The starting design is a 124-residue nanobody modelled against a mostly helical surface of profilin from Erysiphe.

Target sequence: MSWQRALLGSGHVDLATIVGFEDQAIWASSKGFVPSADEIKEIISGLKQTNLDKLRVDGLYIAGERYVLTKSEDRTLIVRKGKEGVVIVKSKKAILIAHYNESMLATNCSFIVEGLADYLEKQGY

Starting nanobody: QVQLQESGGGLVQPGGSLRLSCAASGRTEPFLIDGWFRQAPGKGREFVASIRWFDGKTDYTDSVKGRFTISRDNAKNTMYLQMNNLKPEDTATYYCARSRSYSNTRDPEKYDHWGQGTQVTVSS

Folding the sequences together gives this model.
Amino acid sequence: MSWQRALLGSGHVDLATIVGFEDQAIWASSKGFVPSADEIKEIISGLKQTNLDKLRVDGLYIAGERYVLTKSEDRTLIVRKGKEGVVIVKSKKAILIAHYNESMLATNCSFIVEGLADYLEKQGY
Amino acid sequence: QVQLQESGGGLVQPGGSLRLSCAASGRTEPFLIDGWFRQAPGKGREFVASIRWFDGKTDYTDSVKGRFTISRDNAKNTMYLQMNNLKPEDTATYYCARSRSYSNTRDPEKYDHWGQGTQVTVSS
């Protein structure tokens, strides 16, 4: 999908997965960065701001790796594991899940993912 | 911080062609739009063309439509402006620029980083 390639081509995202919000189907994913169905449900619960206290205690698992919740605001979750992390942003119809590595910055990754989410909403997604 | 460097300007006869390049180097901040602007002596910077990162959608000022083509090579982190059928009124210093906003992309005040400019002169 061209949206996953756009994220990866930004230079601020090294792994990306795009999930349909309604059907929870994976529309595109990077190799080795495929959330399980249970992980997707937890991501959606976090985006709805349900059970945030549980997420803060248990962490959020993505593709089998545990991340610590550092931000939950509006349509966005940011989670970290050391110097790397994941930015998750919901558009109307998609969940954008973007990993940044230790040579990247969470703020730059967030800017790119939020920008794509805004673009998708203008396109009806 | 990002550094933008234009190249490919020069002197050309009317009807001729030039290809401008804009190479980005240094520590890169994220952006959403690449643009080209031009400035003739005694005038403000005029929008020429822009290209959107996520889908490659382009925009052109009316006076260059059908003659100029903006494109991008993401692997080389380089933007291009192919200028065909050049006219004397295209004479200007051409600047590349980057914007962190995909709205109002014709407005130079929405662009955060600018190159130093390359001169294009169309003269017989």

Numbering runs sequentially along each chain, not by an antibody scheme. In the binder's CDR1, Pro30 nestles against target His12, Asn108, Phe111 and Ile112. Binder Leu32 also meets Phe111, as does Arg100 from CDR3. In CDR2, Trp53 covers target Gly9 and Ser10, while Phe54 lies against target Ala6, Gly115, Leu116 and Tyr119. Binder Arg52 and Asp55 both touch that tyrosine, and Asp55 hydrogen-bonds to it.

All structures and binding effects described here are computed, not measured.

## Step 1: T28Q/D55N/S103Q

Would ordering T28Q/D55N/S103Q give me a better binder than the starting design?

Prediction: No, a worse one. Binder Thr28 and Ser103 only graze the target, whereas Asp55 hydrogen-bonds to target Tyr119. Neutral asparagine may be a poorer partner there, but the variant cannot be placed reliably, so the cause is open. The starting design stays.

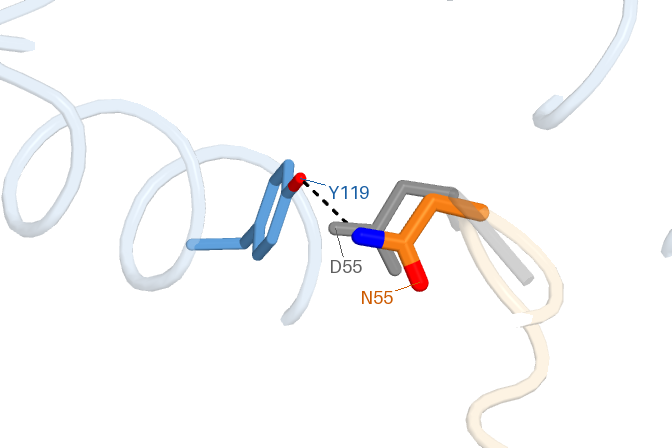
D55N beside target Tyr119, with the old side chain in gray, the new one in orange and the target in blue. Dashes in these pictures mark polar contacts in a single prediction; a bond that most other predictions lack is treated as absent in the text.

## Step 2: R100A/Y102P

Assume R100A/Y102P is introduced. Is binding expected to drop?

Prediction: Yes, sharply, and both substitutions are discarded. The new pose is uncertain, but alanine probably cannot reach target Phe111 as Arg100 does, and proline may distort CDR3.

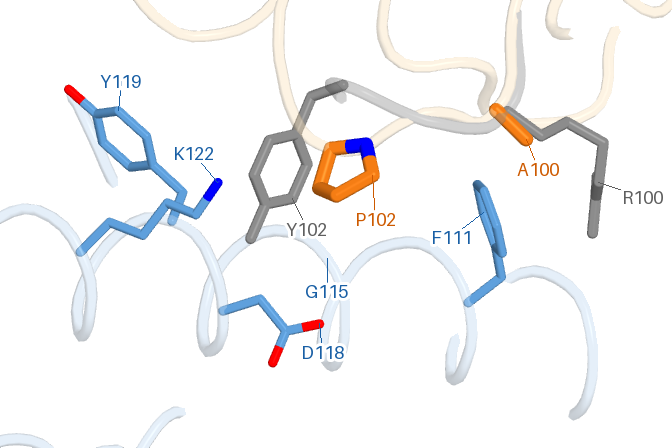
Y102P and R100A, laid onto the earlier design's pose, near target Phe111, Tyr119 and Lys122.

## Step 3: F31V/Y102F

Claim: F31V/Y102F improves on the best design so far. Agree or disagree?

Prediction: Disagree; it binds far worse and is set aside. Binder Phe31 only brushes target Phe111 and Ile112, and binder Tyr102 skims Gly115, Tyr119 and Lys122. Such light contacts do not explain the loss, and no dependable pose emerges.

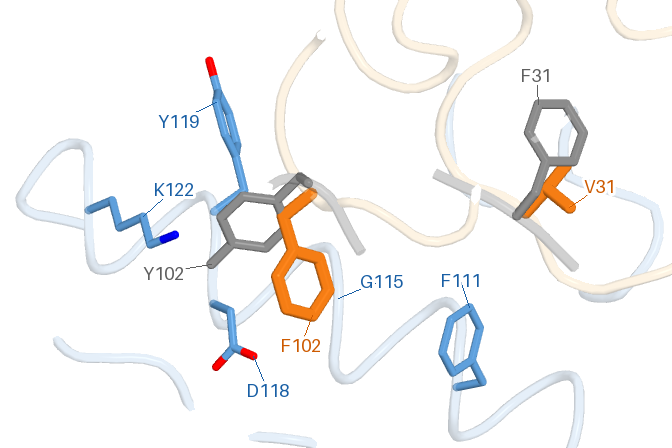
Y102F and F31V with target Phe111, Gly115, Asp118, Tyr119 and Lys122.

## Step 4: P30I/L32V/R52F

Would P30I/L32V/R52F give me a better binder than I have now?

Prediction: No, a worse one, so the starting design stands. Binder Pro30 and Leu32 share target Phe111, and Arg52 leans on target Tyr119. Losing proline's rigid ring or shortening leucine could loosen the fit, though the new contacts are unresolved.

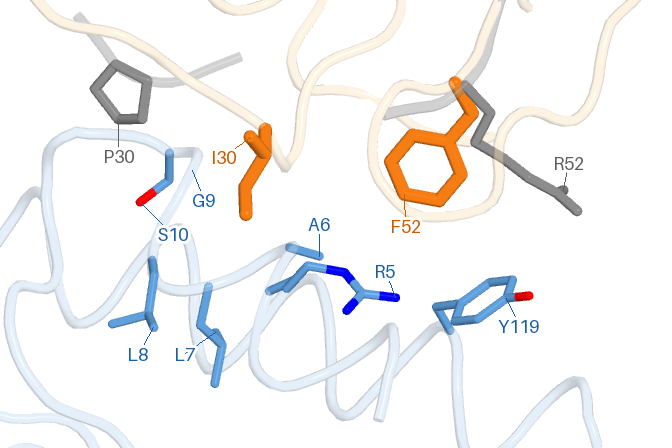
P30I and R52F, overlaid on the earlier design's pose, with target Arg5 through Ser10 and Tyr119.

## Step 5: W53Y/Y102L

Suppose W53Y/Y102L is introduced. Is binding predicted to drop?

Prediction: No, it rises, making this the best design so far. Where Trp53 simply rests on target Gly9 and Ser10, Tyr53 hydrogen-bonds to the backbone of Ala6, Gly9 and Ser10 and sits against Ala6 and Ser10. Its hydroxyl seems well suited to this accessible helix backbone. Binder Leu102 also settles against target Tyr119, which Tyr102 hardly reaches, offering the ring a compact nonpolar partner. Either substitution, or both, could supply the gain.

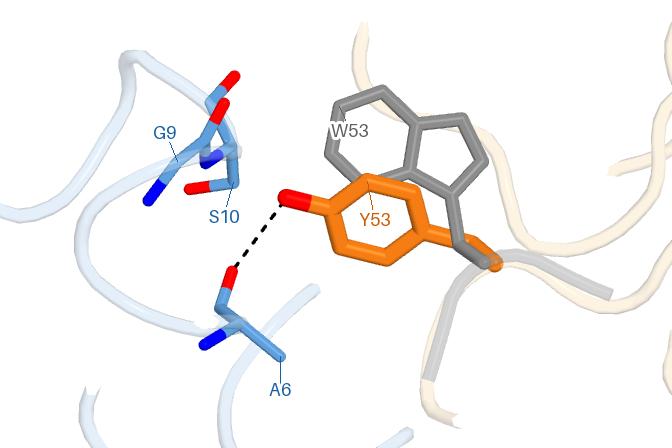
W53Y with target Ala6, Gly9 and Ser10.

## Step 6: F54M/D55W

Claim: adding F54M/D55W makes a better binder. Agree or disagree?

Prediction: Disagree; it binds much worse and is dropped. In the best design so far, Phe54 fits among target Ala6, Ile112, Gly115, Leu116 and Tyr119. Flexible methionine may fill that space poorly, and tryptophan replaces the small carboxylate that bonds to Tyr119. With no trustworthy pose, neither explanation is confirmed.

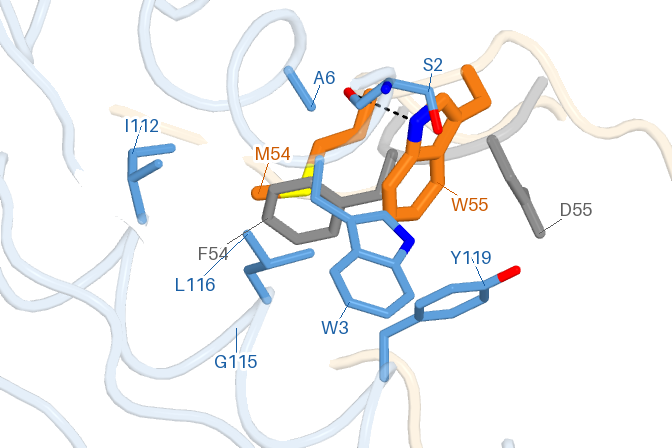
F54M and D55W amid target residues including Ala6, Ile112, Leu116 and Tyr119.

## Step 7: F54L/R100S/L102S

Would ordering F54L/R100S/L102S get me a better binder?

Prediction: No, a far worse one, which is not kept. All three side chains shrink, plausibly giving up contact with target Phe111, Tyr119 and the nonpolar patch beneath binder Phe54. Where the variant sits is unclear.

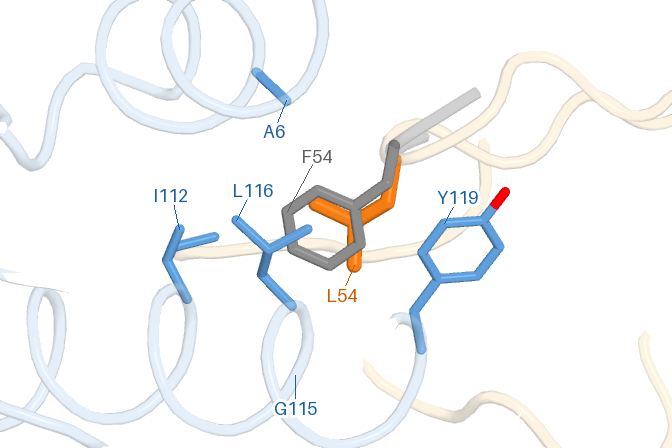
F54L with target Ala6, Ile112, Gly115, Leu116 and Tyr119.

## Step 8: L32F/R100I

Assume L32F/R100I is made. Is binding expected to fall?

Prediction: Yes, steeply, so neither is adopted. Binder Leu32 and Arg100 both touch target Phe111, with Leu32 also reaching Gly115. The replacements yield no reliable placement. A bulky ring and a branched isoleucine may be the wrong shapes here, despite being hydrophobic.

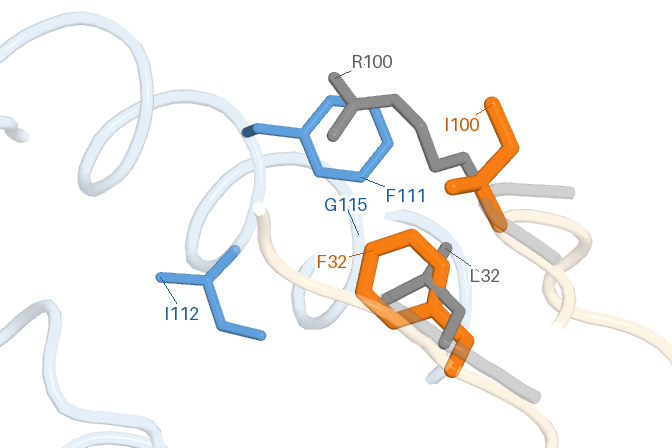
L32F and R100I with target Phe111, Ile112 and Gly115.

## Step 9: F31W/Y53R/R100K

Claim: F31W/Y53R/R100K beats the best design so far. Agree or disagree?

Prediction: Disagree; it binds far worse and is left behind. Flexible arginine may not reproduce the bonds from Tyr53 to the target backbone. Lysine keeps the charge of Arg100 but lacks its flat end group, which may suit target Phe111. Tryptophan adds bulk at the interface edge. The pose is too uncertain to weigh these possibilities.

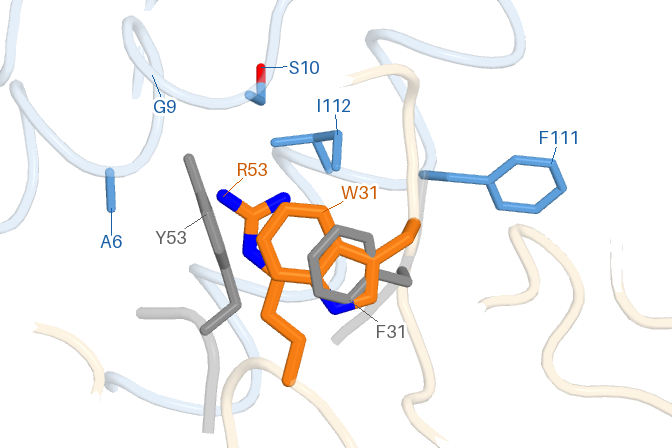
Y53R and F31W with target Ala6, Gly9, Ser10, Phe111 and Ile112.

## Step 10: R52G/Y53W/R100V

Would R52G/Y53W/R100V leave me with a better binder?

Prediction: No, a much worse one, and nothing carries forward. Glycine removes a side chain touching target Tyr119, the return to tryptophan removes the hydroxyl of binder Tyr53, and valine has less reach toward target Phe111. No clear binding arrangement emerges, and their effects cannot be separated.

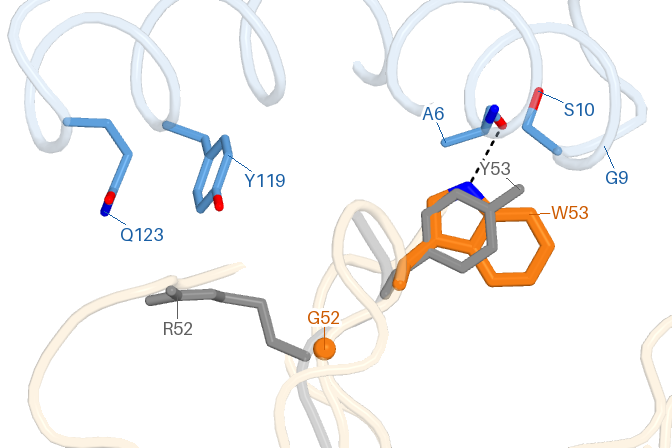
Y53W and R52G with target Ala6, Gly9, Ser10, Tyr119 and Gln123.

## Step 11: D55Q/R100L

If D55Q/R100L is introduced, is binding predicted to drop?

Prediction: Yes, by a wide margin, so the pair is discarded. Binder Asp55 and Arg100 engage target Tyr119 and Phe111 respectively. Changing both length and charge may upset those contacts, although the variant's own cannot be established.

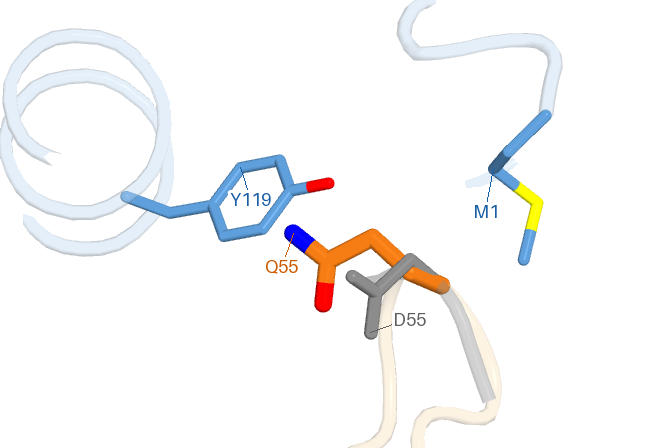
D55Q, superimposed on the earlier design's pose, with target Met1 and Tyr119.

## Step 12: I33V/R52G/N104L

Claim: I33V/R52G/N104L binds better than the best design so far. Agree or disagree?

Prediction: Agree, and all three carry forward. Binder positions 33 and 104 make no lasting target contact before or after, and Gly52 gives up arginine's contact with target Tyr119. Elsewhere, binder Leu102 gains target Lys122, while Leu32 leaves target Gly115, Phe54 leaves target Ile112, and Asp55 loses its hydrogen bond to Tyr119.

These contacts do not readily explain the gain; the loops may settle more comfortably. R52G also appears in step 10, a reminder that a group's outcome is no verdict on each member.

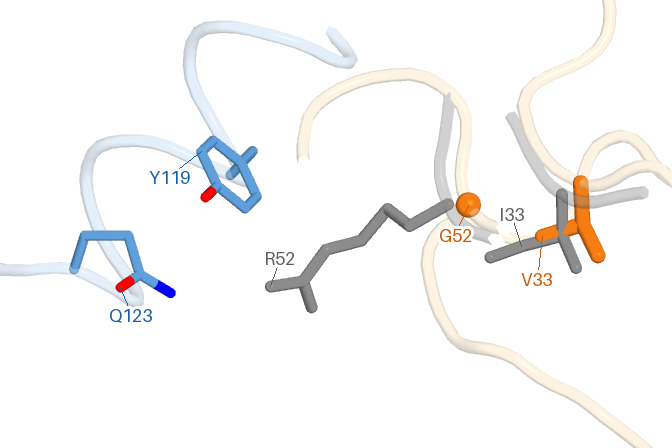
R52G and I33V with target Tyr119 and Gln123.

## Step 13: P30K/F31Y/R100Y

Would ordering P30K/F31Y/R100Y improve on what I have now?

Prediction: No, it gives a far worse binder and is rejected. All three original residues lie near target Phe111, Phe31 only just touching it. A long, charged lysine may fit badly where compact Pro30 sits, but the pose is doubtful and either tyrosine could contribute.

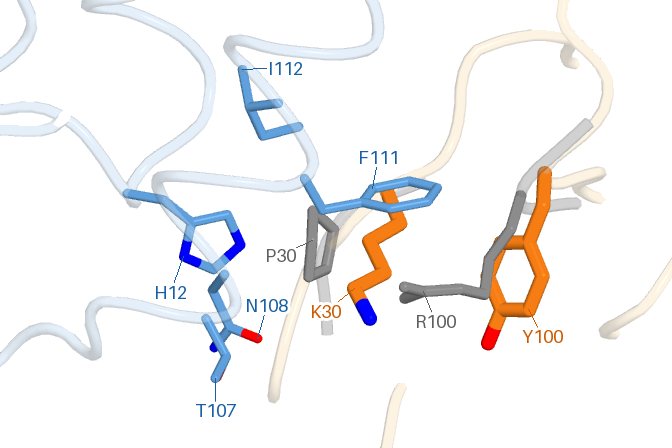
P30K and R100Y with target His12, Thr107, Asn108, Phe111 and Ile112.

## Step 14: F31I/Y53R

Suppose F31I/Y53R is made. Is binding expected to weaken?

Prediction: Yes, greatly, and neither is kept. Binder Tyr53 now bonds to the backbone of target Ala6 and Ser10, while Phe31 grazes target Phe111. The variant finds no convincing position. Losing those bonds is a plausible cause, though Phe31 may also help shape CDR1.

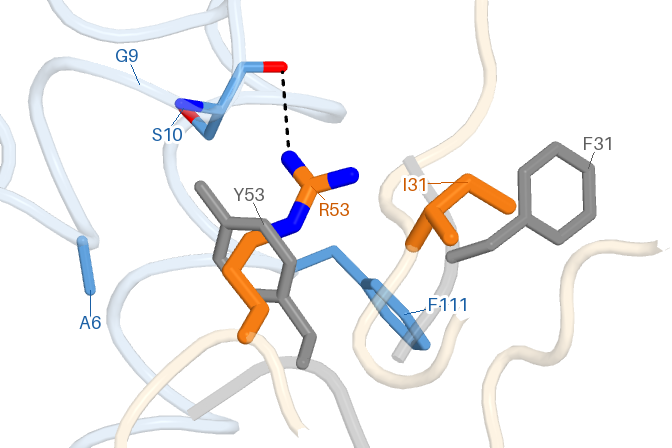
Y53R and F31I with target Ala6, Gly9, Ser10 and Phe111.

## Step 15: S103D

Claim: S103D makes a better binder. Agree or disagree?

Prediction: Agree; it becomes the best design so far. By this stage binder Ser103 hydrogen-bonds to target Lys122, and Asp103 turns that link into a salt bridge. The substitution is made alone, so the gain belongs to it, probably because a negative carboxylate complements the positive lysine better than a neutral hydroxyl does.

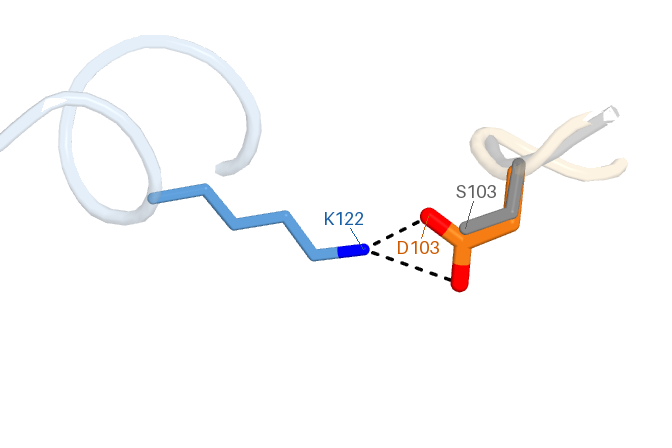
S103D with target Lys122.

## Step 16: T28P/L32H/R100K

Assume T28P/L32H/R100K is introduced. Is binding predicted to drop?

Prediction: Yes, heavily, so the previous design stays. Polar histidine and lysine replace two binder residues resting on target Phe111. Proline may also bend CDR1 where Thr28 brushes target His12 and Asn108. Without a settled pose, the cause remains uncertain.

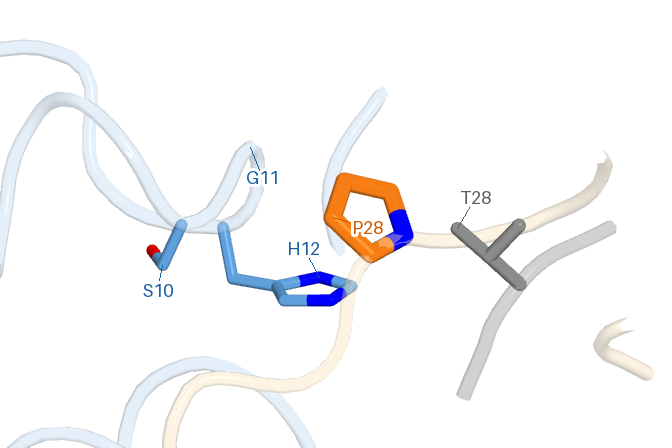
T28P, laid onto the earlier design's pose, with target Ser10, Gly11 and His12.

## The resulting design

The overall best is the design from step 15, carrying I33V/R52G/W53Y/Y102L/S103D/N104L. It is predicted to bind far better than the start, with a confidently modelled interface.

Final sequence: QVQLQESGGGLVQPGGSLRLSCAASGRTEPFLVDGWFRQAPGKGREFVASIGYFDGKTDYTDSVKGRFTISRDNAKNTMYLQMNNLKPEDTATYYCARSRSLDLTRDPEKYDHWGQGTQVTVSS

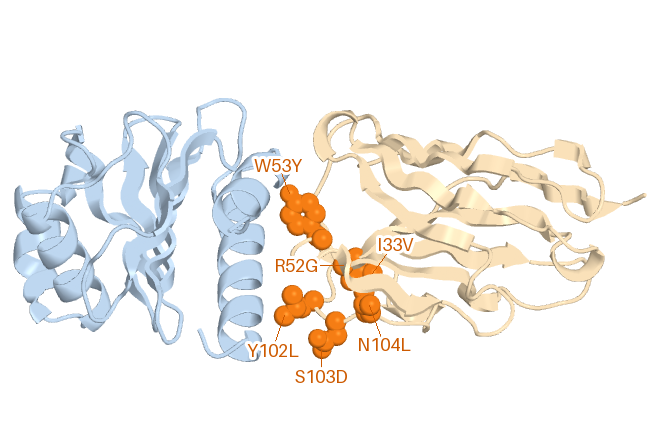
The whole final complex, with the target pale blue, the binder pale orange and side chains that differ from the start as orange spheres.

## What does this target want from a binder?

Around target Phe111, the predictions favor keeping the binder's compact Pro30, aliphatic Leu32 and long Arg100. In CDR2 they favor Tyr53, a ring that can hydrogen-bond to the backbone of target Ala6 and Ser10, and nonpolar Phe54 against target Ala6, Gly115, Leu116 and Tyr119, with small Asp55 beside that tyrosine. In CDR3 they favor Leu102 lying along target Asp118, Tyr119 and Lys122, and an acidic residue at 103 to pair with Lys122. Only that last preference is isolated by a single substitution. Binder Arg52 appears dispensable, at least alongside I33V/N104L.

The predictions discourage replacing binder Arg100, even with lysine, or disturbing Pro30, Leu32, Tyr53, Phe54, Asp55 or the lightly contacting Phe31. Every variant that does so is computed to bind worse, although each carries other substitutions that may share the blame.